Biochemist: The target is a TetR-family transcriptional regulator from Actinomycetes: MQDRERDTARTRRVVLDAAAKVVGTHGSGASVDAIARAAGVSKGGLLHHFRSRDQLLLALAEDLAEQFAAAVYAAVDPRDHAPGRLVRGYVNATFDDLLDESRVPEQAVLAATLSNVPGVAEVLRRDKQRWKEAFDADKLHPQRVLLITRAADGAAIAGLYEGGSDPGELEHARRLLLALSRHDGPLLDL

The starting minibinder is: MSLRAQFKLAAAAALREIREILEELDDGGGEISEEEREEKLARIEELLETIINYPRFIRELDS

Predicted starting complex, target first:
Amino acid sequence: MQDRERDTARTRRVVLDAAAKVVGTHGSGASVDAIARAAGVSKGGLLHHFRSRDQLLLALAEDLAEQFAAAVYAAVDPRDHAPGRLVRGYVNATFDDLLDESRVPEQAVLAATLSNVPGVAEVLRRDKQRWKEAFDADKLHPQRVLLITRAADGAAIAGLYEGGSDPGELEHARRLLLALSRHDGPLLDL
Amino acid sequence: MSLRAQFKLAAAAALREIREILEELDDGGGEISEEEREEKLARIEELLETIINYPRFIRELDS
């Protein structure tokens, strides 16, 4: 029983990894057959885990949200106990993605494809709520959370369409956002 | 990158590509075959679907 559960989880992981790559490369042209080939599994094996292309893509959207959350928590310094420790992890995980020049274009194609999948809007709503709750518990002033997380998110857009990202500028922006996160009072007296 | 940020990125990328296609249609109008023109217009239609879906996600994120 445990061996079958481990094998099922491993197969699910392999299929989702292949789906991210194939969809990130081919967009809406990504077929279940192409994903199964990239994963090294049969189409029937894939369909045993994901009953349709839409179900696979919905699971992929959920997986992308979970993987980013895991990356954020992994980027939190375990010795950091000050307010904003999670926001700092969020900034670092985001900028790690930006420094990988292949990641941003693939994410854009992937998200464009997922935007047409039934149920993905609910995945987005749940993910938004997860971050709201996590940042509320992080104890950094909401004004700082808002500005820092929005600026981090926005850096991806600038890098993609302004001729690429200058790594020095990205590292400077990361340092600025981390510095803003180290004070737990408001930025402005509003 | 957060999933919300990825979806905003997709909408921005679609808008940029539409502008590039429109510039190509303006600059090379007389040299572009009818078949090439139809392909470019079909691509614009696909990109518009991505952009149209973005306001739906924004309403759901803010509700």
């Amino acid at each position: 029983m445990q061996d079958r559960e481990r094998d099922t989880a491993r197969t699910r992981r392999v299929v989702l990894d292949a789906a991210a790559k194939v969809v990130g490369t081919h967009g809406s042209g990504a077929s279940v057959d192409a994903i199964a080939r990239a994963a090294g599994v049969s189409k029937g094996g894939l369909l045993h885990h994901f009953r349709s292309r839409d179900q696979l893509l919905l699971a992929l959207a959920e997986d992308l949200a979970e993987q980013f959350a895991a990356a954020v928590y992994a980027a939190v310094d375990p010795r950091d106990h000050a307010p904003g420790r999670l926001v700092r992890g969020y900034v670092n995980a985001t900028f790690d993605d930006l420094l990988d020049e292949s990641r941003v274009p693939e994410q854009a194609v992937l998200a464009a494809t997922l935007s047409n999948v039934p149920g993905v809007a609910e995945v987005l709503r749940r993910d938004k709520q997860r971050w709201k709750e996590a940042f509320d518990a992080d104890k950094l002033h909401p004004q700082r959370v808002l500005l820092i997380t929005r600026a981090a998110d926005g850096a991806a857009i600038a890098g993609l369409y302004e001729g690429g990202s200058d790594p020095g500028e990205l590292e400077h922006a990361r340092r600025l956002l981390l510095a803003l996160s180290r004070h737990d009072g408001p930025l402005l007296d509003l | 990158m957060s999933l919300r940020a990825q979806f905003k990125l997709a909408a921005a990328a679609a808008l940029r590509e539409i502008r590039e296609i429109l510039e190509e249609l303006d600059d090379g109008g007389g040299e572009i075959s009818e078949e090439e023109r139809e392909e470019k217009l079909a691509r614009i239609e696909e990109l518009l679907e991505t952009i149209i879906n973005y306001p739906r996600f924004i309403r759901e994120l803010d509700s």

Structural biologist: All structures and binding effects here are computed predictions, presumably reasonable but not measured.

Biochemist: The binder's Met1 touches the target's Asp97, Gln107 and Ala156, and its Leu61 touches Leu124 and Lys128. Does Met1→Gln + Leu61→Tyr hurt binding?

Structural biologist: Yes, predicted binding suffers. The binder cannot be placed reliably, so contacts offer no explanation. The starting design remains the template.

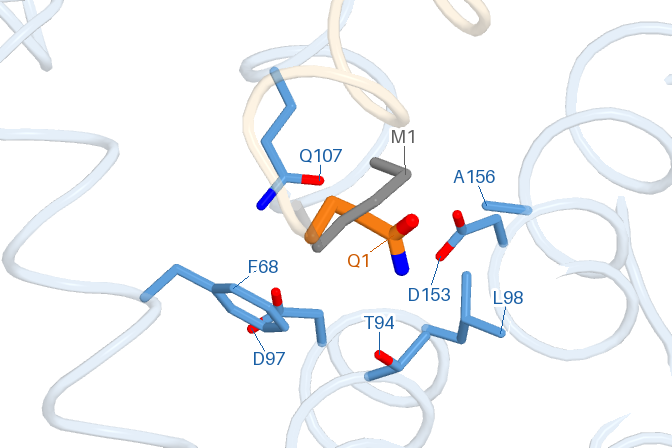
Met1→Gln near target Asp97, Gln107 and Ala156, with the old side chain gray, the new one orange and target residues blue. Throughout, dashed lines are the polar contacts of just the one model drawn; the text follows the consensus of the predictions, so the two can differ.

Biochemist: Thr50 rests against target Ala112, while Pro55 makes no lasting contact. Any penalty from Thr50→Val + Pro55→Lys?

Structural biologist: None; it's a large predicted bonus, and this becomes the template. Val50 still meets Ala112, and binder Lys8 trades an unfavourable neighbour, target Arg150, for Ile157. Valine may better suit alanine's methyl group, and removing proline may steady the second helix; their contributions cannot be separated.

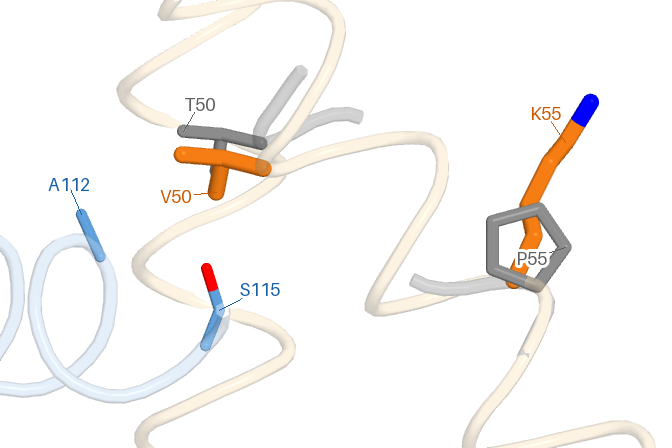
Thr50→Val + Pro55→Lys, with target Ala112 and Ser115.

Biochemist: On the target, Met1 contacts Asp97 and Ala156, Ser2 meets Phe68 and Tyr90, and Lys8 and Leu9 share Ile157. Does Met1→Trp + Ser2→Glu + Lys8→Gln + Leu9→Tyr compromise recognition?

Structural biologist: Yes, modelled recognition is poorer. Trp1 adds contacts, but Glu2 sits near the target's Asp127 and Asp153, where charge repulsion may outweigh that gain.

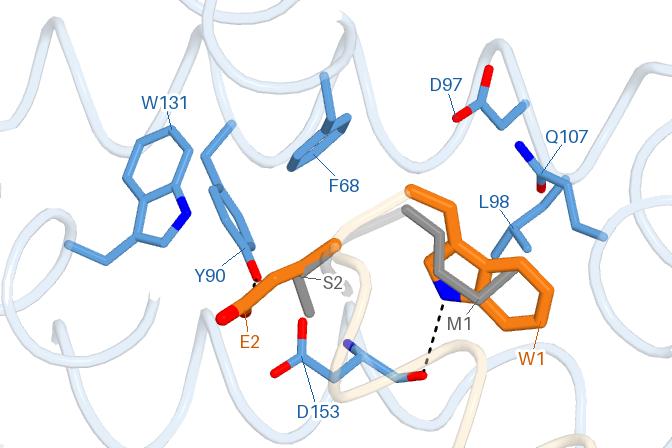
Met1→Trp + Ser2→Glu among target Phe68, Tyr90, Asp97 and Asp153.

Biochemist: Met1 contacts target Asp97, while Phe7, Phe57 and Leu61 gather around target Leu124. How does Met1→Lys + Phe7→Tyr + Phe57→Asn + Leu61→Gln affect complex formation?

Structural biologist: It is predicted to be strongly disfavoured, with no dependable bound arrangement. Making four nonpolar side chains more polar plausibly undermines the interface.

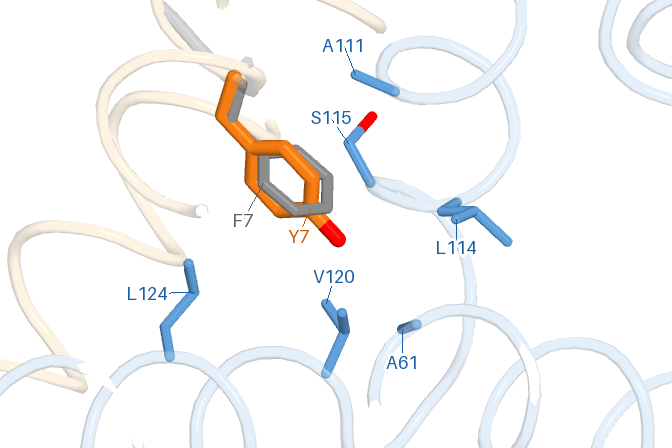
Phe7→Tyr beside target Ala111, Leu114, Val120 and Leu124.

Biochemist: Arg4 lies near target Arg150, Gln6 touches target Gln107, Arg16 hydrogen-bonds to target Leu160's backbone, and Ile58 has no steady partner. After Arg4→Met + Gln6→Leu + Arg16→Ile + Ile58→Glu, is binding more or less avid?

Structural biologist: More avid, by prediction, making this the template. On the target, Met4 reaches Leu124, Leu6 keeps Gln107, and Ile16 covers Leu160 and Tyr161; Glu58 stays unengaged. Less repulsion and more nonpolar contact probably help together.

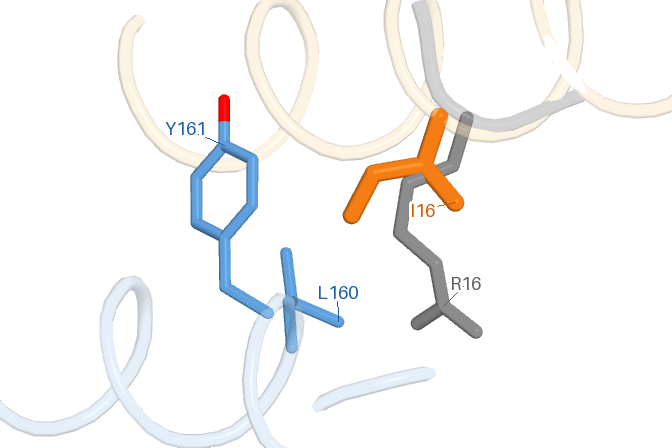
Arg16→Ile beside target Leu160 and Tyr161.

Biochemist: Ser2 hydrogen-bonds to target Tyr90, and Leu9 nestles among target Val104, Gln107, Ala108, Ala156, Ile157 and Leu160. Would Ser2→Trp + Leu9→Arg tighten or loosen the grip?

Structural biologist: Loosen it, the prediction says. Trp2 bonds to Tyr90 through its backbone. Arg9 hydrogen-bonds to Gln107 but otherwise retains only Ala156, suggesting that charge suits this greasy patch poorly.

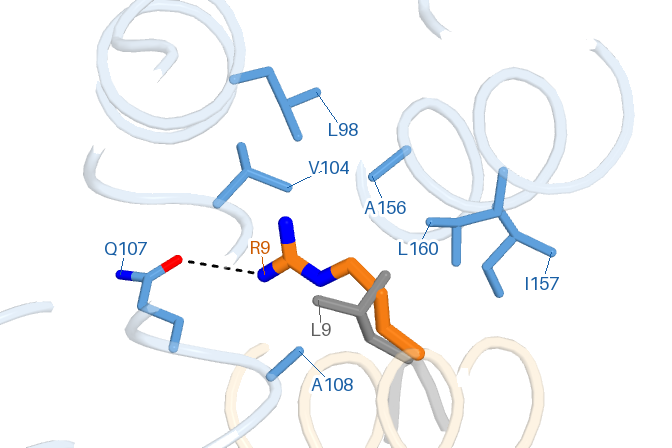
Leu9→Arg among target Val104, Gln107, Ala156 and Leu160.

Biochemist: Val50 touches target Ala112, and Asn53 hydrogen-bonds to target Ser115 and Asn116. Does Val50→Gln + Asn53→Thr hurt binding?

Structural biologist: Yes, predicted binding falls sharply. Both replacements merely graze those partners. Threonine is probably too short for asparagine's hydrogen bonds, and glutamine may fit poorly against alanine.

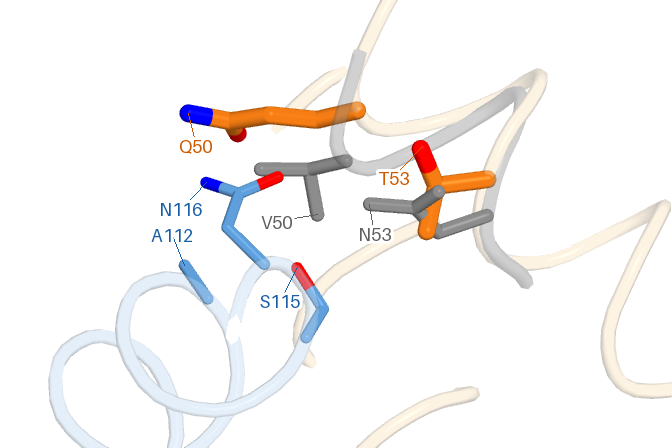
Val50→Gln + Asn53→Thr opposite target Ala112, Ser115 and Asn116.

Biochemist: Met4 leans on target Leu124, and Leu9 fills the patch around target Ile157. Any penalty from Met4→Tyr + Leu9→Ala?

Structural biologist: Yes, a large computed penalty. Tyr4 switches to target Asp153, while Ala9 reaches only target Ile157 and Leu160, probably leaving that patch underfilled.

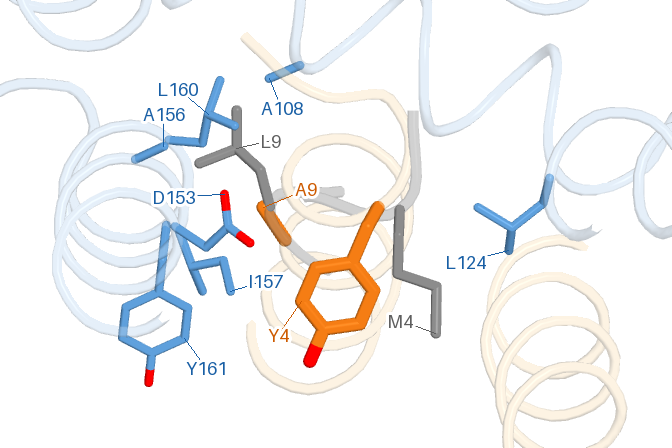
Met4→Tyr + Leu9→Ala, with target Leu124, Asp153, Ile157 and Leu160.

Biochemist: Leu3 touches target Val123 and Leu124; Leu61 touches target Leu124, Arg125 and Lys128. Does Leu3→Gly + Leu61→Phe compromise recognition?

Structural biologist: Yes, recognition is expected to decline. Phe61 adds target Ala121, but Gly3 offers only a backbone hydrogen bond to target Asp127. Losing leucine's packing, and perhaps helix stability, may be the cost.

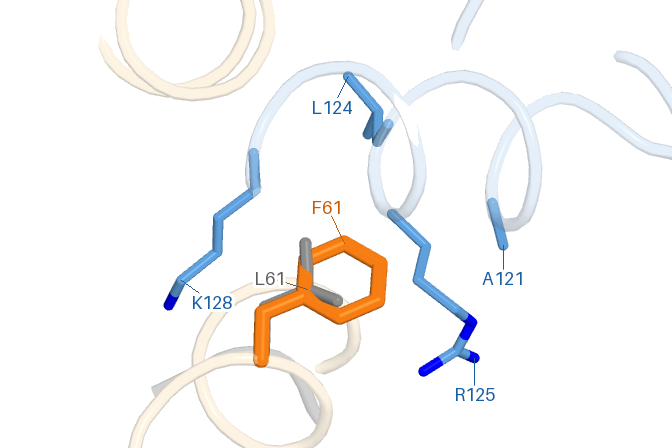
Leu61→Phe beside target Ala121, Leu124, Arg125 and Lys128.

Biochemist: Lys8 rests on target Ile157, and Ala13 just brushes target Ala108 and Leu160. After Lys8→Leu + Ala13→Leu, is binding more or less avid?

Structural biologist: Less avid, as modelled. Leu8 keeps Ile157 and Leu13 engages Leu160, but binder Leu9 loses target Val104 and Gln107. The added bulk may displace it.

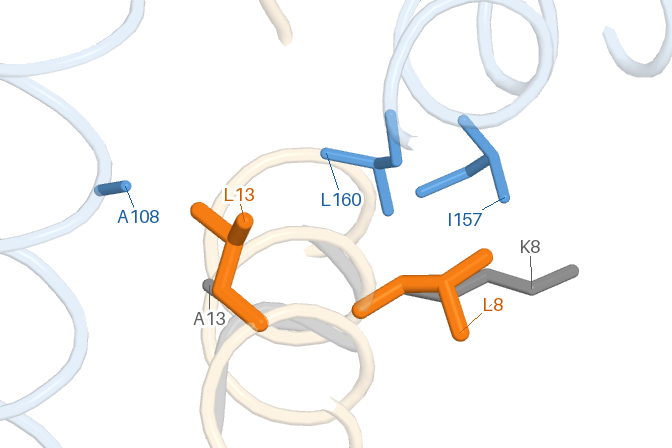
Lys8→Leu + Ala13→Leu near target Ala108, Ile157 and Leu160.

Biochemist: Phe7 contacts target Ala111, Leu114, Ser115, Val120 and Leu124; Leu22 has no regular target partner. Would Phe7→Met + Leu22→Arg tighten or loosen the grip?

Structural biologist: Tighten it, in the prediction, so this becomes the template. Met7 keeps all but Val120, Arg22 stays off the interface, and binder Leu3 gains a backbone hydrogen bond to target Asp127. Flexible methionine may fit more comfortably, though the contacts don't settle why the pair helps.

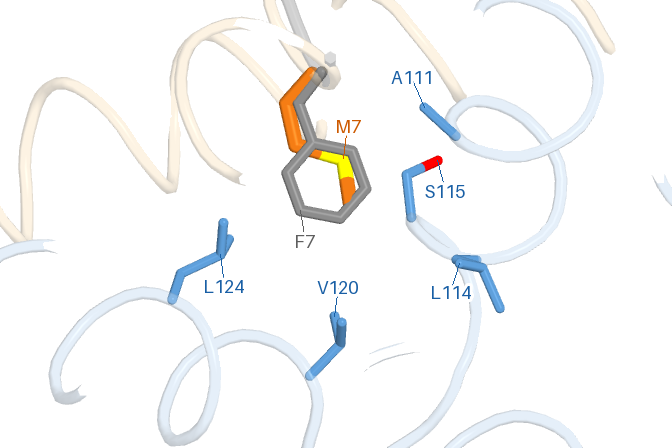
Phe7→Met among target Ala111, Leu114, Ser115, Val120 and Leu124.

Biochemist: Phe57 spans target Ser115, Val120, Ala121 and Leu124, and Asp62 forms a salt bridge with target Lys128. Does Phe57→Ile + Asp62→Ala hurt binding?

Structural biologist: Yes, computed binding weakens. Ile57 holds only Leu124, and the salt bridge disappears. Either loss could matter.

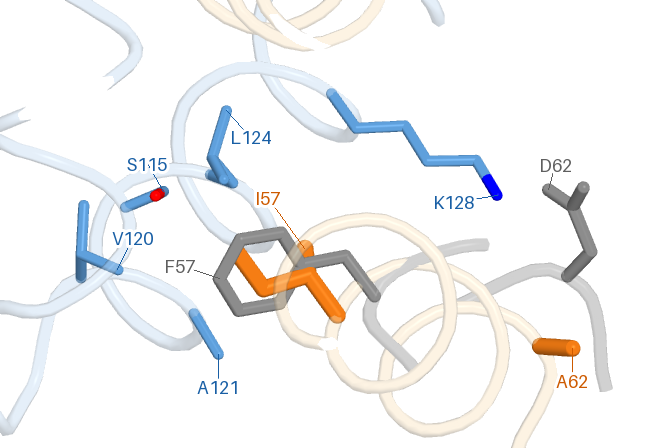
Phe57→Ile + Asp62→Ala facing target Val120, Leu124 and Lys128.

Biochemist: Met4 and Met7 share target Leu124, with Met7 also against target Ala111, Leu114 and Ser115. Any penalty from Met4→Ile + Met7→Ser?

Structural biologist: Yes, a heavy predicted one. Ile4 keeps Leu124 and adds target Lys128, but Ser7 scarcely reaches Ala111 and Leu124. Small, polar serine likely leaves a hydrophobic hollow empty.

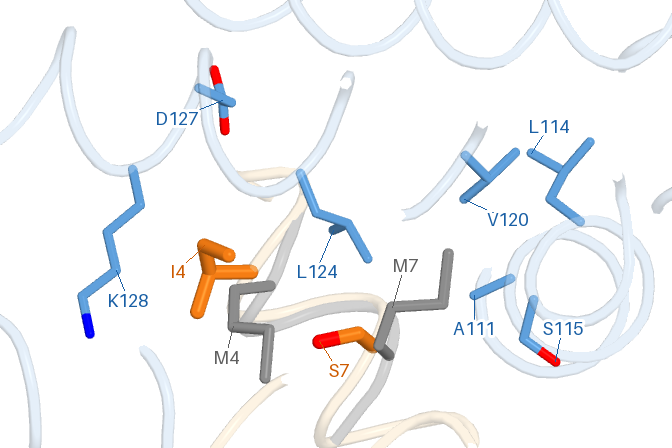
Met4→Ile + Met7→Ser near target Ala111, Leu114, Leu124 and Lys128.

Biochemist: Leu3 lies against target Val123, Leu124 and Asp127, and Leu61 against target Leu124 and Arg125. Does Leu3→Phe + Leu61→Glu compromise recognition?

Structural biologist: Yes, severely, by prediction. Phe3 adds target Ala61 and Val120, but binder Met7 loses target Leu114, possibly through crowding. Glu61 gives up Leu124 and Arg125 for a salt bridge with target Lys128, perhaps a poor exchange.

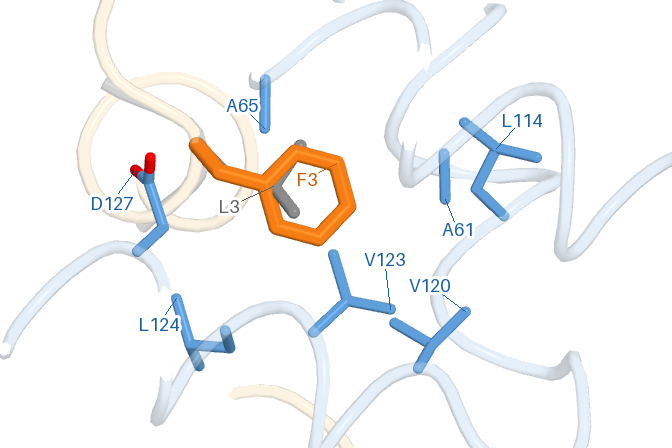
Leu3→Phe among target Ala61, Val120, Val123, Leu124 and Asp127.

Biochemist: Met1 now touches target Asp153 and Ala156, and Leu9 still occupies the target's Ile157 patch. Predict the effect of Met1→Leu + Leu9→Pro on complex formation.

Structural biologist: It is predicted to be greatly disfavoured. No trustworthy placement emerges, but proline probably distorts the first helix where it meets the target.

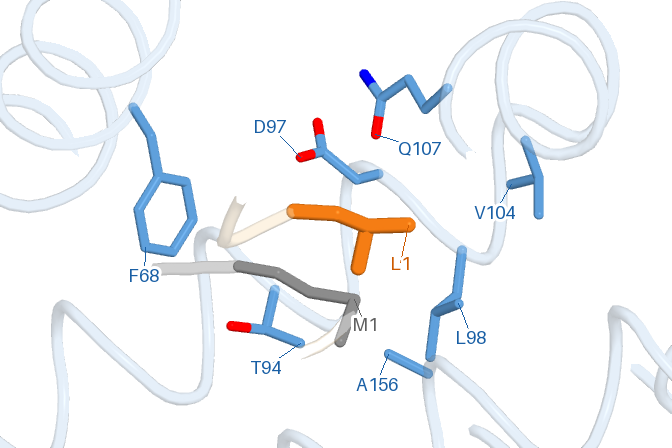
Met1→Leu near target Asp97, Gln107 and Ala156.

Biochemist: Leu3 and Phe57 share target Leu124, Lys8 touches target Ile157, and Asn53 bonds to target Ser115 and Asn116. After Leu3→Trp + Lys8→Leu + Asn53→Ser + Phe57→Ser, is binding more or less avid?

Structural biologist: Far less avid, as modelled. Trp3 spreads to target Ala61 and Ala65, and Leu8 keeps Ile157. However, Ser53 retains only the bond to Ser115's backbone, and Ser57 hardly meets Leu124. The second helix's losses probably dominate.

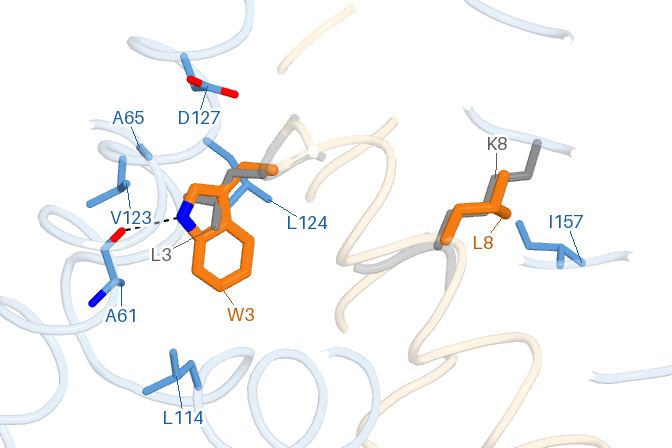
Leu3→Trp + Lys8→Leu, with target Ala61, Ala65, Leu124 and Ile157.

Biochemist: Which design comes out best?

Structural biologist: The one carrying Arg4→Met + Gln6→Leu + Phe7→Met + Arg16→Ile + Leu22→Arg + Thr50→Val + Pro55→Lys + Ile58→Glu, predicted to bind far better than the start: MSLMALMKLAAAAALIEIREIREELDDGGGEISEEEREEKLARIEELLEVIINYKRFERELDS

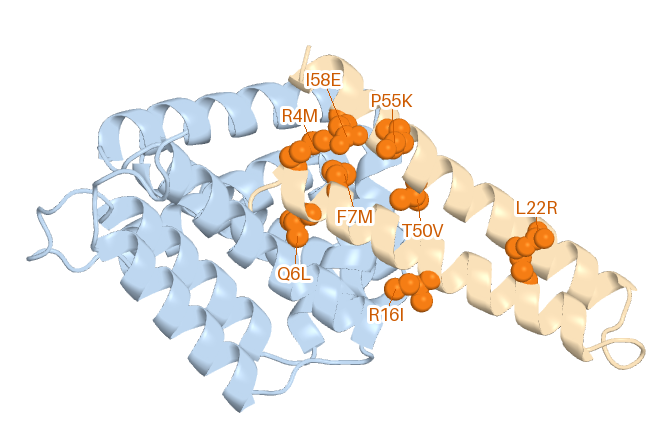
The final complex, with the target pale blue, the binder pale orange and side chains that differ from the start as orange spheres.

Biochemist: What does this target want from a binder?

Structural biologist: The predictions favour well-fitted nonpolar side chains on two target patches. Binder Leu9 and Ile16 cover the one around Ile157 and Leu160. Binder Leu3, Met4, Met7, Phe57 and Leu61 surround Leu124. They also favour Val50 against target Ala112, Asn53 hydrogen-bonding to target Ser115 and Asn116, and keeping acidic Asp62 beside target Lys128.

They disfavour small or polar replacements at binder positions 7 and 57, shortening Asn53, and charge, proline or a tiny side chain at 9. Like charges near the target's Arg150, Asp127 or Asp153 also look worth avoiding. Since mutations always come in groups, each preference is an inference. Extra bulk at binder positions 1, 3 or 13 adds contacts in designs that still fare worse, so the predictions favour preserving the existing fit over simply touching more of the target.